Scientist: The target is the preprotein translocase subunit SecB from an unclassified Balneola, possibly just one domain of it: MEKKLSFGLDSFKVKSFRFDSTEKTIRKDRINFDIQLNIKSKKGERKCTVFFRIEAKHGKQQPISLGVIETETIYNLIGEIPYNEETDSIQLPNDLIVTFVSIGYSTTRGALLVKAQSTILADAPLPIIDPVKLWEHFKNQKSEKKSG

The starting minibinder is: MYLRLPKKDATANDAREAAYDFLDRKGVIGQLMIFSFPEPLIVVVAYIPESAFHLADDFAREVREDAIRRAAQ

All structures and changes in binding here are predictions, not measurements.

The first step is V43W. The binder's V43, on its third strand, rests against the target's L134 and H137. Should I prioritize this edit when choosing which binders to make?

Colleague: No, predicted binding falls, so the starting design stays. The tryptophan keeps both contacts and hydrogen-bonds to H137, but binder Y2 loses target K133. The large ring may crowd the packing against this target helix.

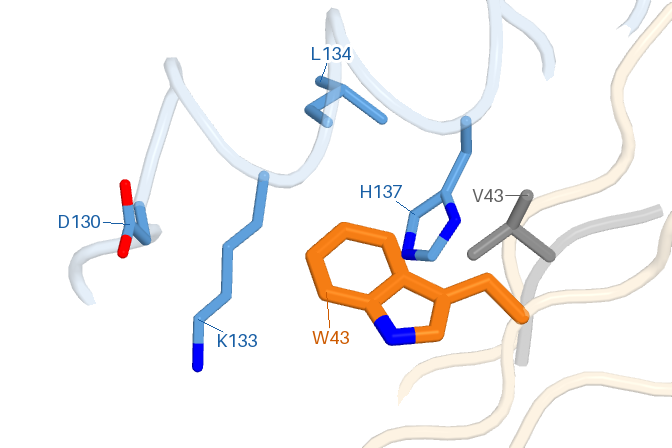
V43W beside target D130, K133, L134 and H137, with the old side chain gray, the new one orange and target residues blue. Only one of the repeated predictions is pictured each time, with dashes for its possible hydrogen bonds; some don't hold up in repeat predictions, and the text doesn't count them.

Scientist: In I42V/Y47N, the binder's third-strand I42 has no steady target contact, while its loop residue Y47 lies against target P127. Is this variant an improvement?

Colleague: Yes, a large predicted improvement, and both edits carry forward. V42 meets target L134, H137 and F138, while N47 only grazes P127. Binder Y2 gains target L134 and a hydrogen bond to the D130 backbone, though some contacts elsewhere go. A better fit against the target helix may be responsible, but neither edit can be credited alone.

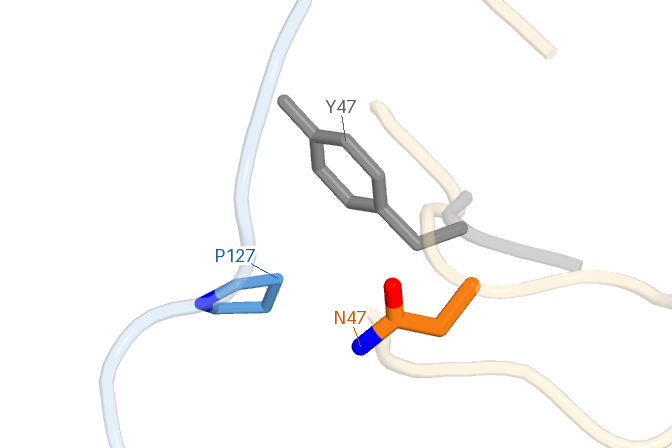
Y47N near target P127, with the old binder laid onto the new pose.

Scientist: The binder's second-strand I34 forms backbone hydrogen bonds with target F33 and I35, and its third-strand A46 touches target P127. Any binding penalty from I34V/A46N?

Colleague: Yes, a predicted penalty against the best design so far, so both are dropped. V34 preserves the strand pairing, and N46 hydrogen-bonds to the backbone of target I128. These contacts don't explain the loss.

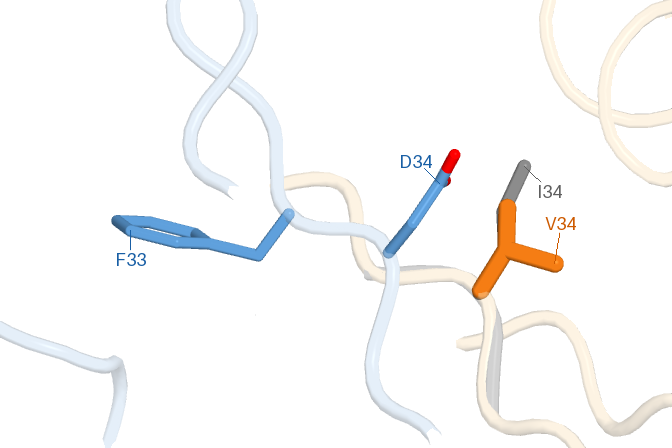
I34V beside target F33 and D34.

Scientist: Y20, on the binder's first helix, lies against target R30, N32 and K60, hydrogen-bonding to N32 and the R30 backbone. Binder S36 pairs its backbone with target I35 and L37. Sort Y20K/S36A: stronger binder, weaker binder, or no change?

Colleague: A much weaker binder, by prediction. A36 retains the pairing, but K20 keeps only K60. Losing the tyrosine's ring and hydrogen bonds while adding positive charge near R30 and K60 is a plausible cause, although the edits aren't separated.

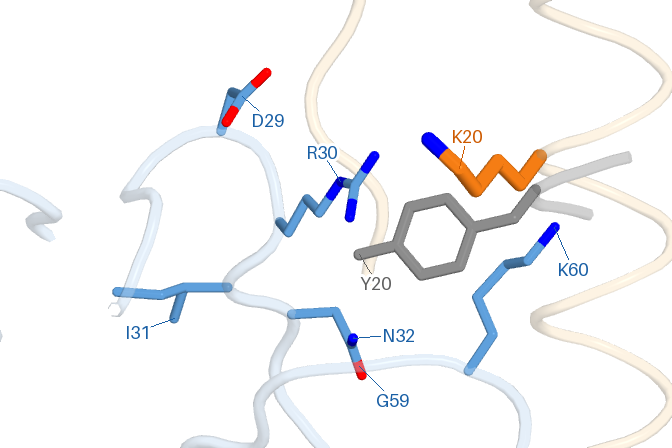
Y20K among target residues including R30, N32 and K60.

Scientist: On the same helix, binder R16 forms a salt bridge with target D34, hydrogen-bonds to N32 and touches K60 and P63, but sits near the positive K57. Does R16E leave affinity intact?

Colleague: No, predicted affinity drops sharply. The glutamate forms a salt bridge with K57 but faces the negative D34, and binder E17 and D21 lose target K60. Attracting K57 apparently cannot make up for repelling D34 and giving up the arginine's contacts.

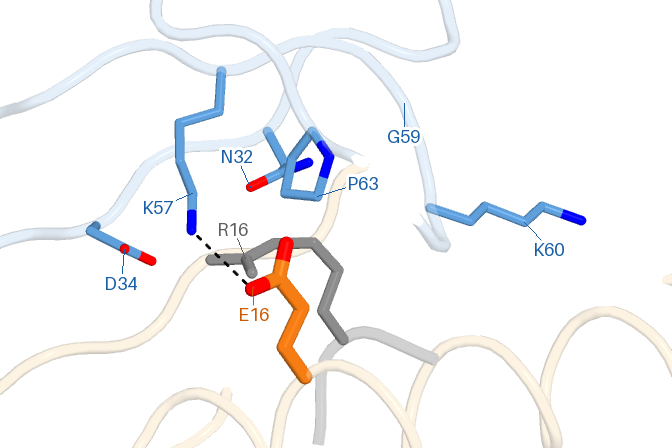
R16E near target N32, D34, K57, K60 and P63.

Scientist: The binder's first-strand R4 touches target H137 and N140 and hydrogen-bonds to the H137 backbone. Its third-strand P40 meets target F138. Should I prioritize R4W/P40T?

Colleague: No particular reason; computed binding is about the same, and the pair isn't kept. W4 loses the hydrogen bond but lies along target H137, Q141 and E144, while T40 hardly reaches F138. Gains and losses may cancel.

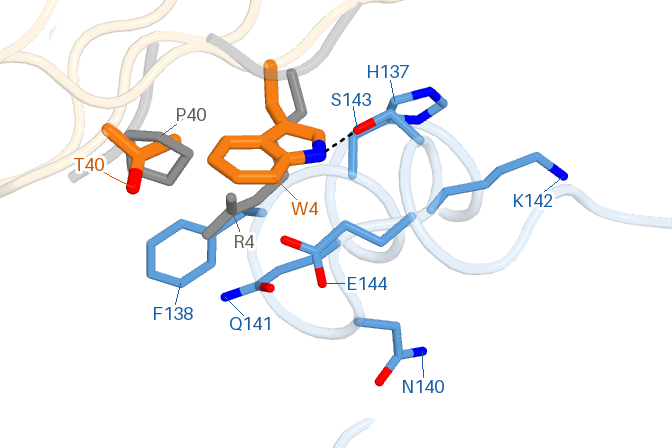
R4W/P40T with target H137, F138, N140, Q141 and E144.

Scientist: R16W replaces the binder arginine that links to target D34 and N32. Is it an improvement over the best design so far?

Colleague: No, it's predicted to be a big step backward. The tryptophan covers target N32, K57 and P63 and hydrogen-bonds to the K60 backbone. The D34 salt bridge is gone, which suggests that bulk is no substitute for charge here.

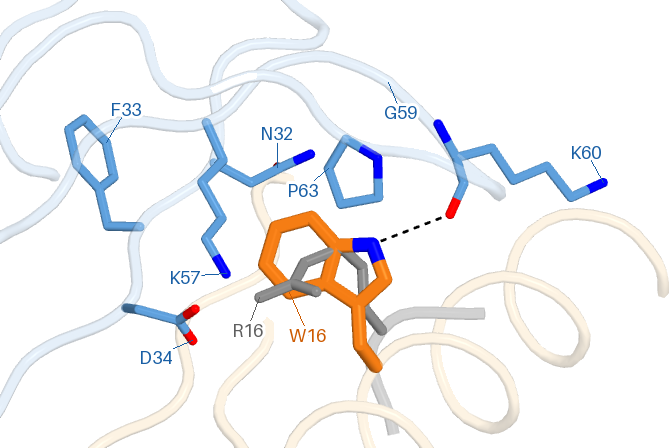
R16W near target N32, D34, K57, K60 and P63.

Scientist: The binder's second-strand L32 touches target N32 and pairs with the F33 backbone, while its V42 sits against target L134, H137 and F138. Any penalty from L32I/V42M?

Colleague: Yes, modelled binding suffers. I32 keeps the leucine's contacts, but M42 loses F138, and binder R4 no longer rests on target H137 and N140. The longer methionine may fit this helix less well, though the isoleucine could contribute.

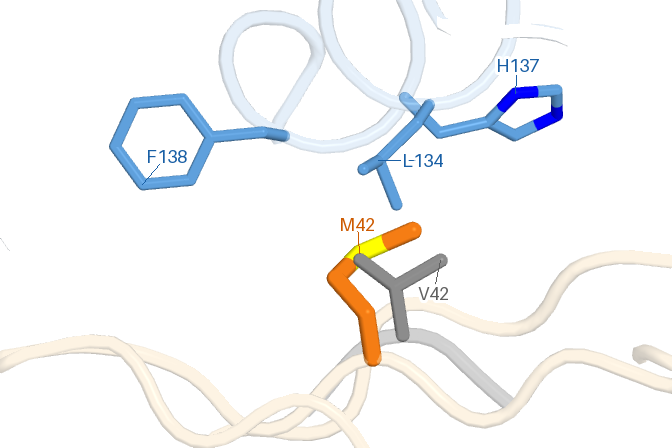
V42M beside target L134, H137 and F138.

Scientist: R16D puts a short acid in place of the binder arginine that reaches target N32, D34, K60 and P63. Stronger, weaker, or no change?

Colleague: Far weaker in the prediction. The aspartate finds no lasting contact, and binder D24 trades its salt bridge with target R30 for one with K60. Glutamate, tryptophan and aspartate all forfeit the D34 bridge, so this position probably needs a long, positive side chain.

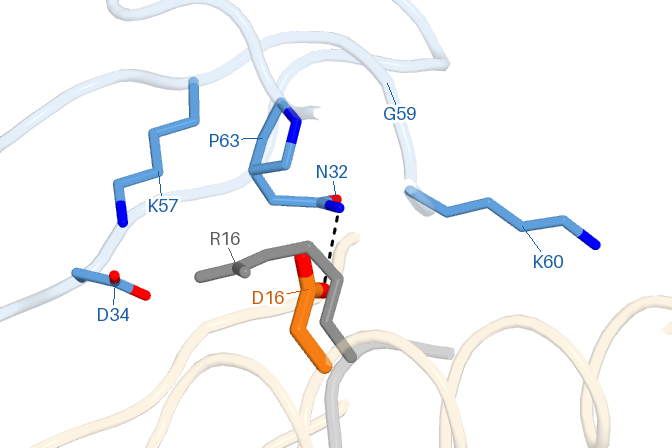
R16D with target N32, D34, K57, K60 and P63.

Scientist: Q31, on the binder's second strand, leans on target P127. Does Q31F leave affinity intact?

Colleague: No, expected affinity falls steeply. The variant can't be placed reliably on the target, so there are no new contacts to explain why.

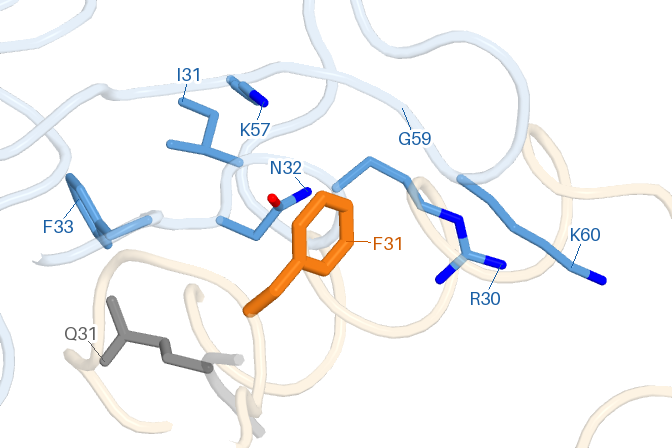
Q31F laid onto the earlier design's pose, with target R30, I31, N32, F33 and K60.

Scientist: Q31E/N47S changes that same glutamine at target P127, along with binder N47, which only brushes the proline. Is this one worth prioritizing?

Colleague: No, deprioritize it; predicted binding falls. E31 still meets P127, and S47 skims target P127 and I128. Elsewhere, binder V42 gives up target L134 as binder V43 gains it. A charge beside the nonpolar proline may be unwelcome, but the pair leaves the cause open.

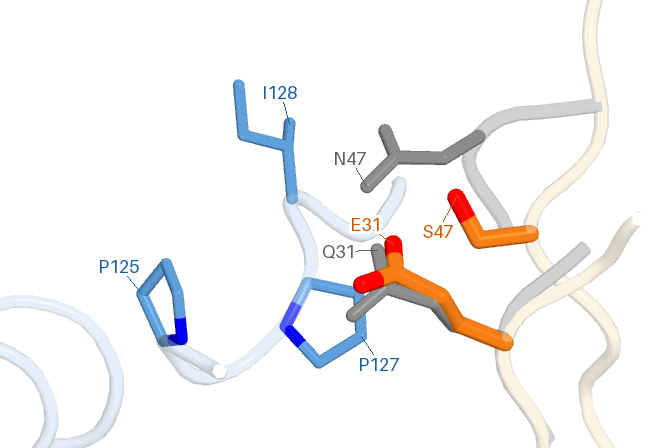
Q31E/N47S near target P125, P127 and I128.

Scientist: Binder I34 pairs with target F33 and I35, and binder P40 rests on target F138. Does I34W/P40D improve on the best design so far?

Colleague: No, it's a large predicted setback. W34 keeps the pairing, touches target N32 and hydrogen-bonds to D34, but binder R16 loses its bond to N32. D40 leaves F138, and binder R4 loses its bond to target H137. The ring may intrude on R16, and an acid probably suits F138 poorly; either could matter.

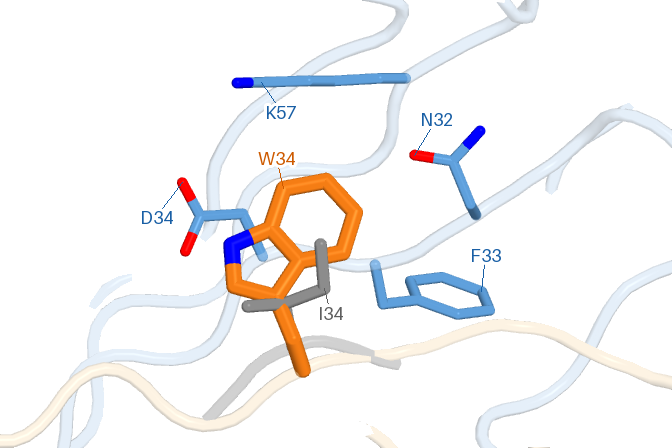
I34W beside target N32, F33, D34 and K57.

Scientist: The binder's helix residue D21 forms a salt bridge with target K60, and its L32 contacts target N32 and the F33 backbone. Any penalty from D21N/L32W?

Colleague: Yes, a computed penalty. N21 loses the bridge, and although W32 keeps the leucine's contacts, the binder shifts, with its Y2 losing target D130, K133 and L134. The missing charge, the added bulk or both may unseat it.

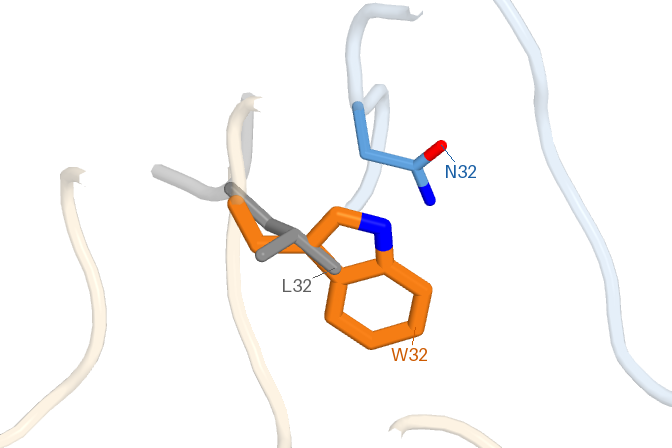
L32W beside target N32.

Scientist: The binder's helix residue E17 touches target K60 and Q61, and its loop residue F37 lies among target L37, N38, I39, W135 and F138. Where does E17D/F37L belong: stronger, weaker, or no change?

Colleague: No real change is predicted, and it isn't kept. D17 gives up K60 but hydrogen-bonds to the Q61 backbone. The new leucine still reaches target L37, W135 and F138, so a smaller hydrophobic side chain may suffice.

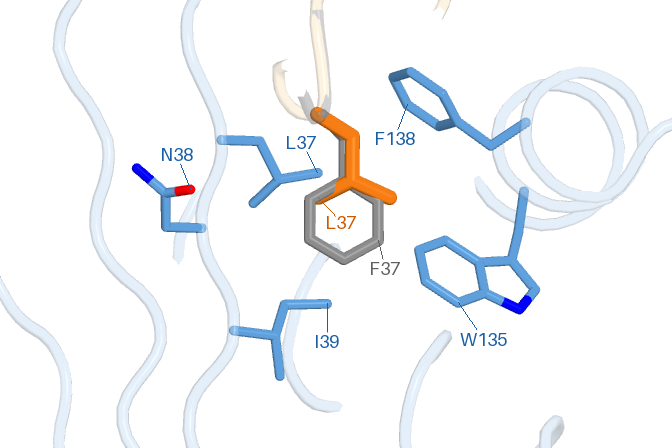
F37L among target L37, N38, I39, W135 and F138.

Scientist: N13, on the binder's first helix, makes only glancing contact with target P63. Does affinity hold up with N13W?

Colleague: No, modelled affinity drops. The tryptophan settles against target Q62, which doesn't account for the decline.

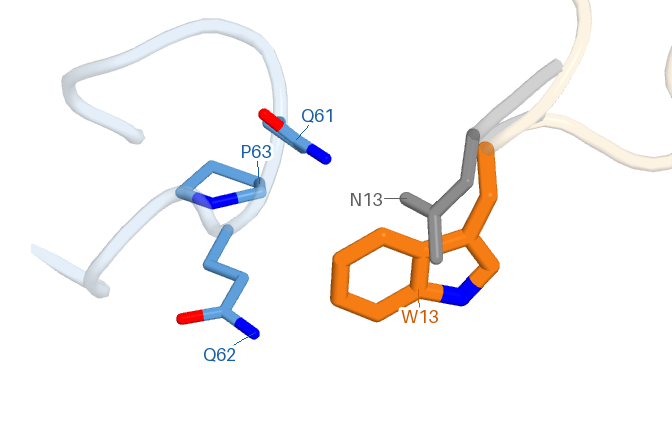
N13W near target Q61, Q62 and P63.

Scientist: A46S adds a hydroxyl to the binder alanine that rests on target P127. Should I prioritize it?

Colleague: Yes, predicted binding rises, and A46S joins the best design so far. The serine only lightly touches target P127 and I128, and binder S36 loses its backbone bond to target L37. A small polar group may suit the edge of this target loop, but the contacts don't explain the gain.

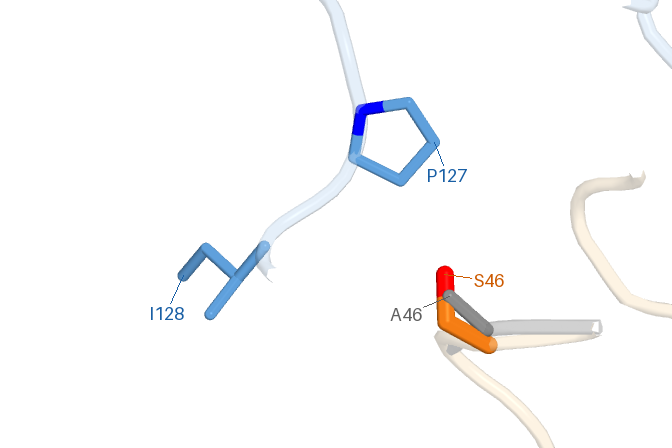
A46S beside target P127 and I128.

Scientist: The binder's loop residue I29 scarcely reaches target D29. Is I29V an improvement over the design carrying S46?

Colleague: No, it's predicted to be on par, so I29 stays. The valine has no persistent target contact, and there was probably little to lose.

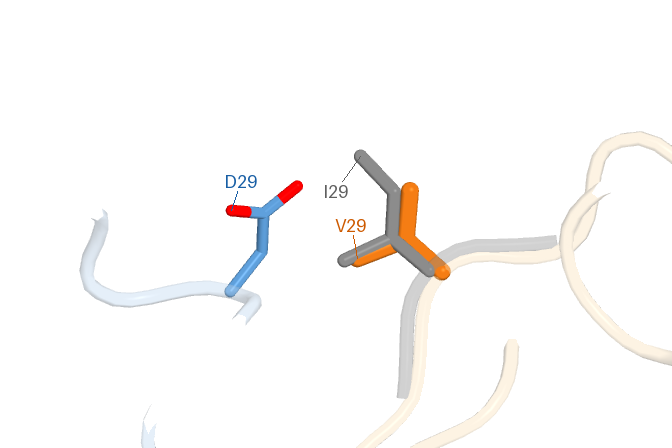
I29V near target D29.

Scientist: Binder L32 touches target N32 and pairs with F33, while binder I34 pairs with target F33 and I35. Any penalty from L32A/I34H?

Colleague: Yes, a heavy predicted penalty, and no trustworthy bound arrangement emerges. Replacing both hydrophobic side chains might destabilize the pairing strand, but there are no contacts to confirm that.

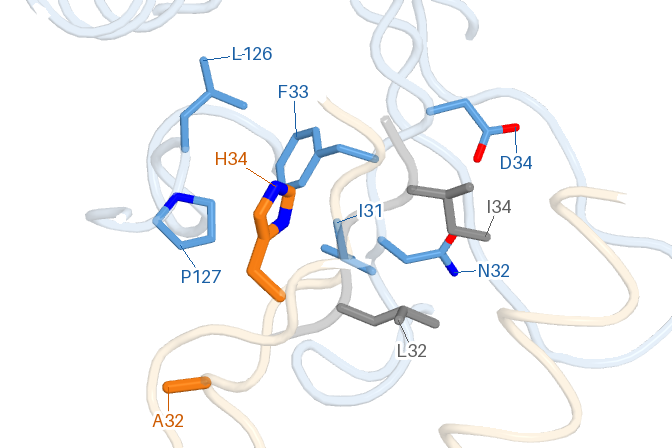
L32A/I34H laid onto the earlier design's pose, with target N32, F33, D34 and P127.

Scientist: Which design is best overall?

Colleague: The one carrying I42V/A46S/Y47N, with a confidently modelled interface and far better predicted binding than the start: MYLRLPKKDATANDAREAAYDFLDRKGVIGQLMIFSFPEPLVVVVSNIPESAFHLADDFAREVREDAIRRAAQ

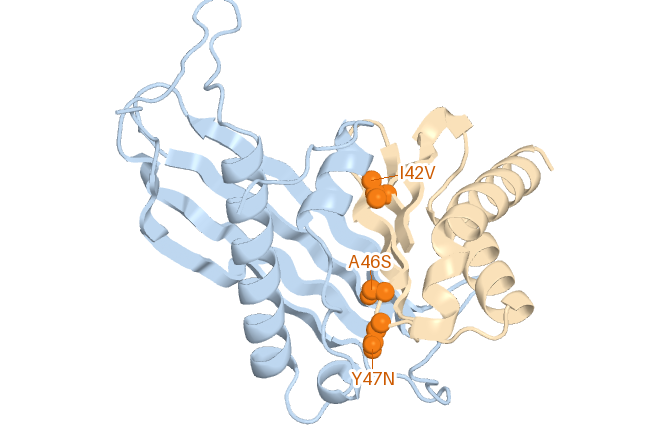
The final complex, with the target pale blue, the binder pale orange and the I42V/A46S/Y47N side chains as orange spheres.

Scientist: So what does this target want from a binder?

Colleague: The predictions favor a binder strand, L32 to S36, paired with the backbone of target F33 and I35, with the binder's hydrophobic M33 and F35 against target I35 and I129. They favor keeping binder Q31, L32 and I34, since every variant changing them fares worse, though mostly alongside another edit.

On the binder's helix, they favor arginine at 16 for target D34 and N32 and, less directly, tyrosine at 20 and acids at 21 and 24 for target R30 and K60. Against the target helix bearing L134, H137 and F138, they favor a compact valine at binder position 42, supported by Y2, P40 and a hydrophobic residue at 37. Near target P127, they favor serine at 46 and asparagine at 47, although the benefits of N47 and V42 can't be separated.

They argue against acids at binder position 16, phenylalanine at 31, and tryptophan at 13, 16 or 43, where new contacts still come with weaker predicted binding.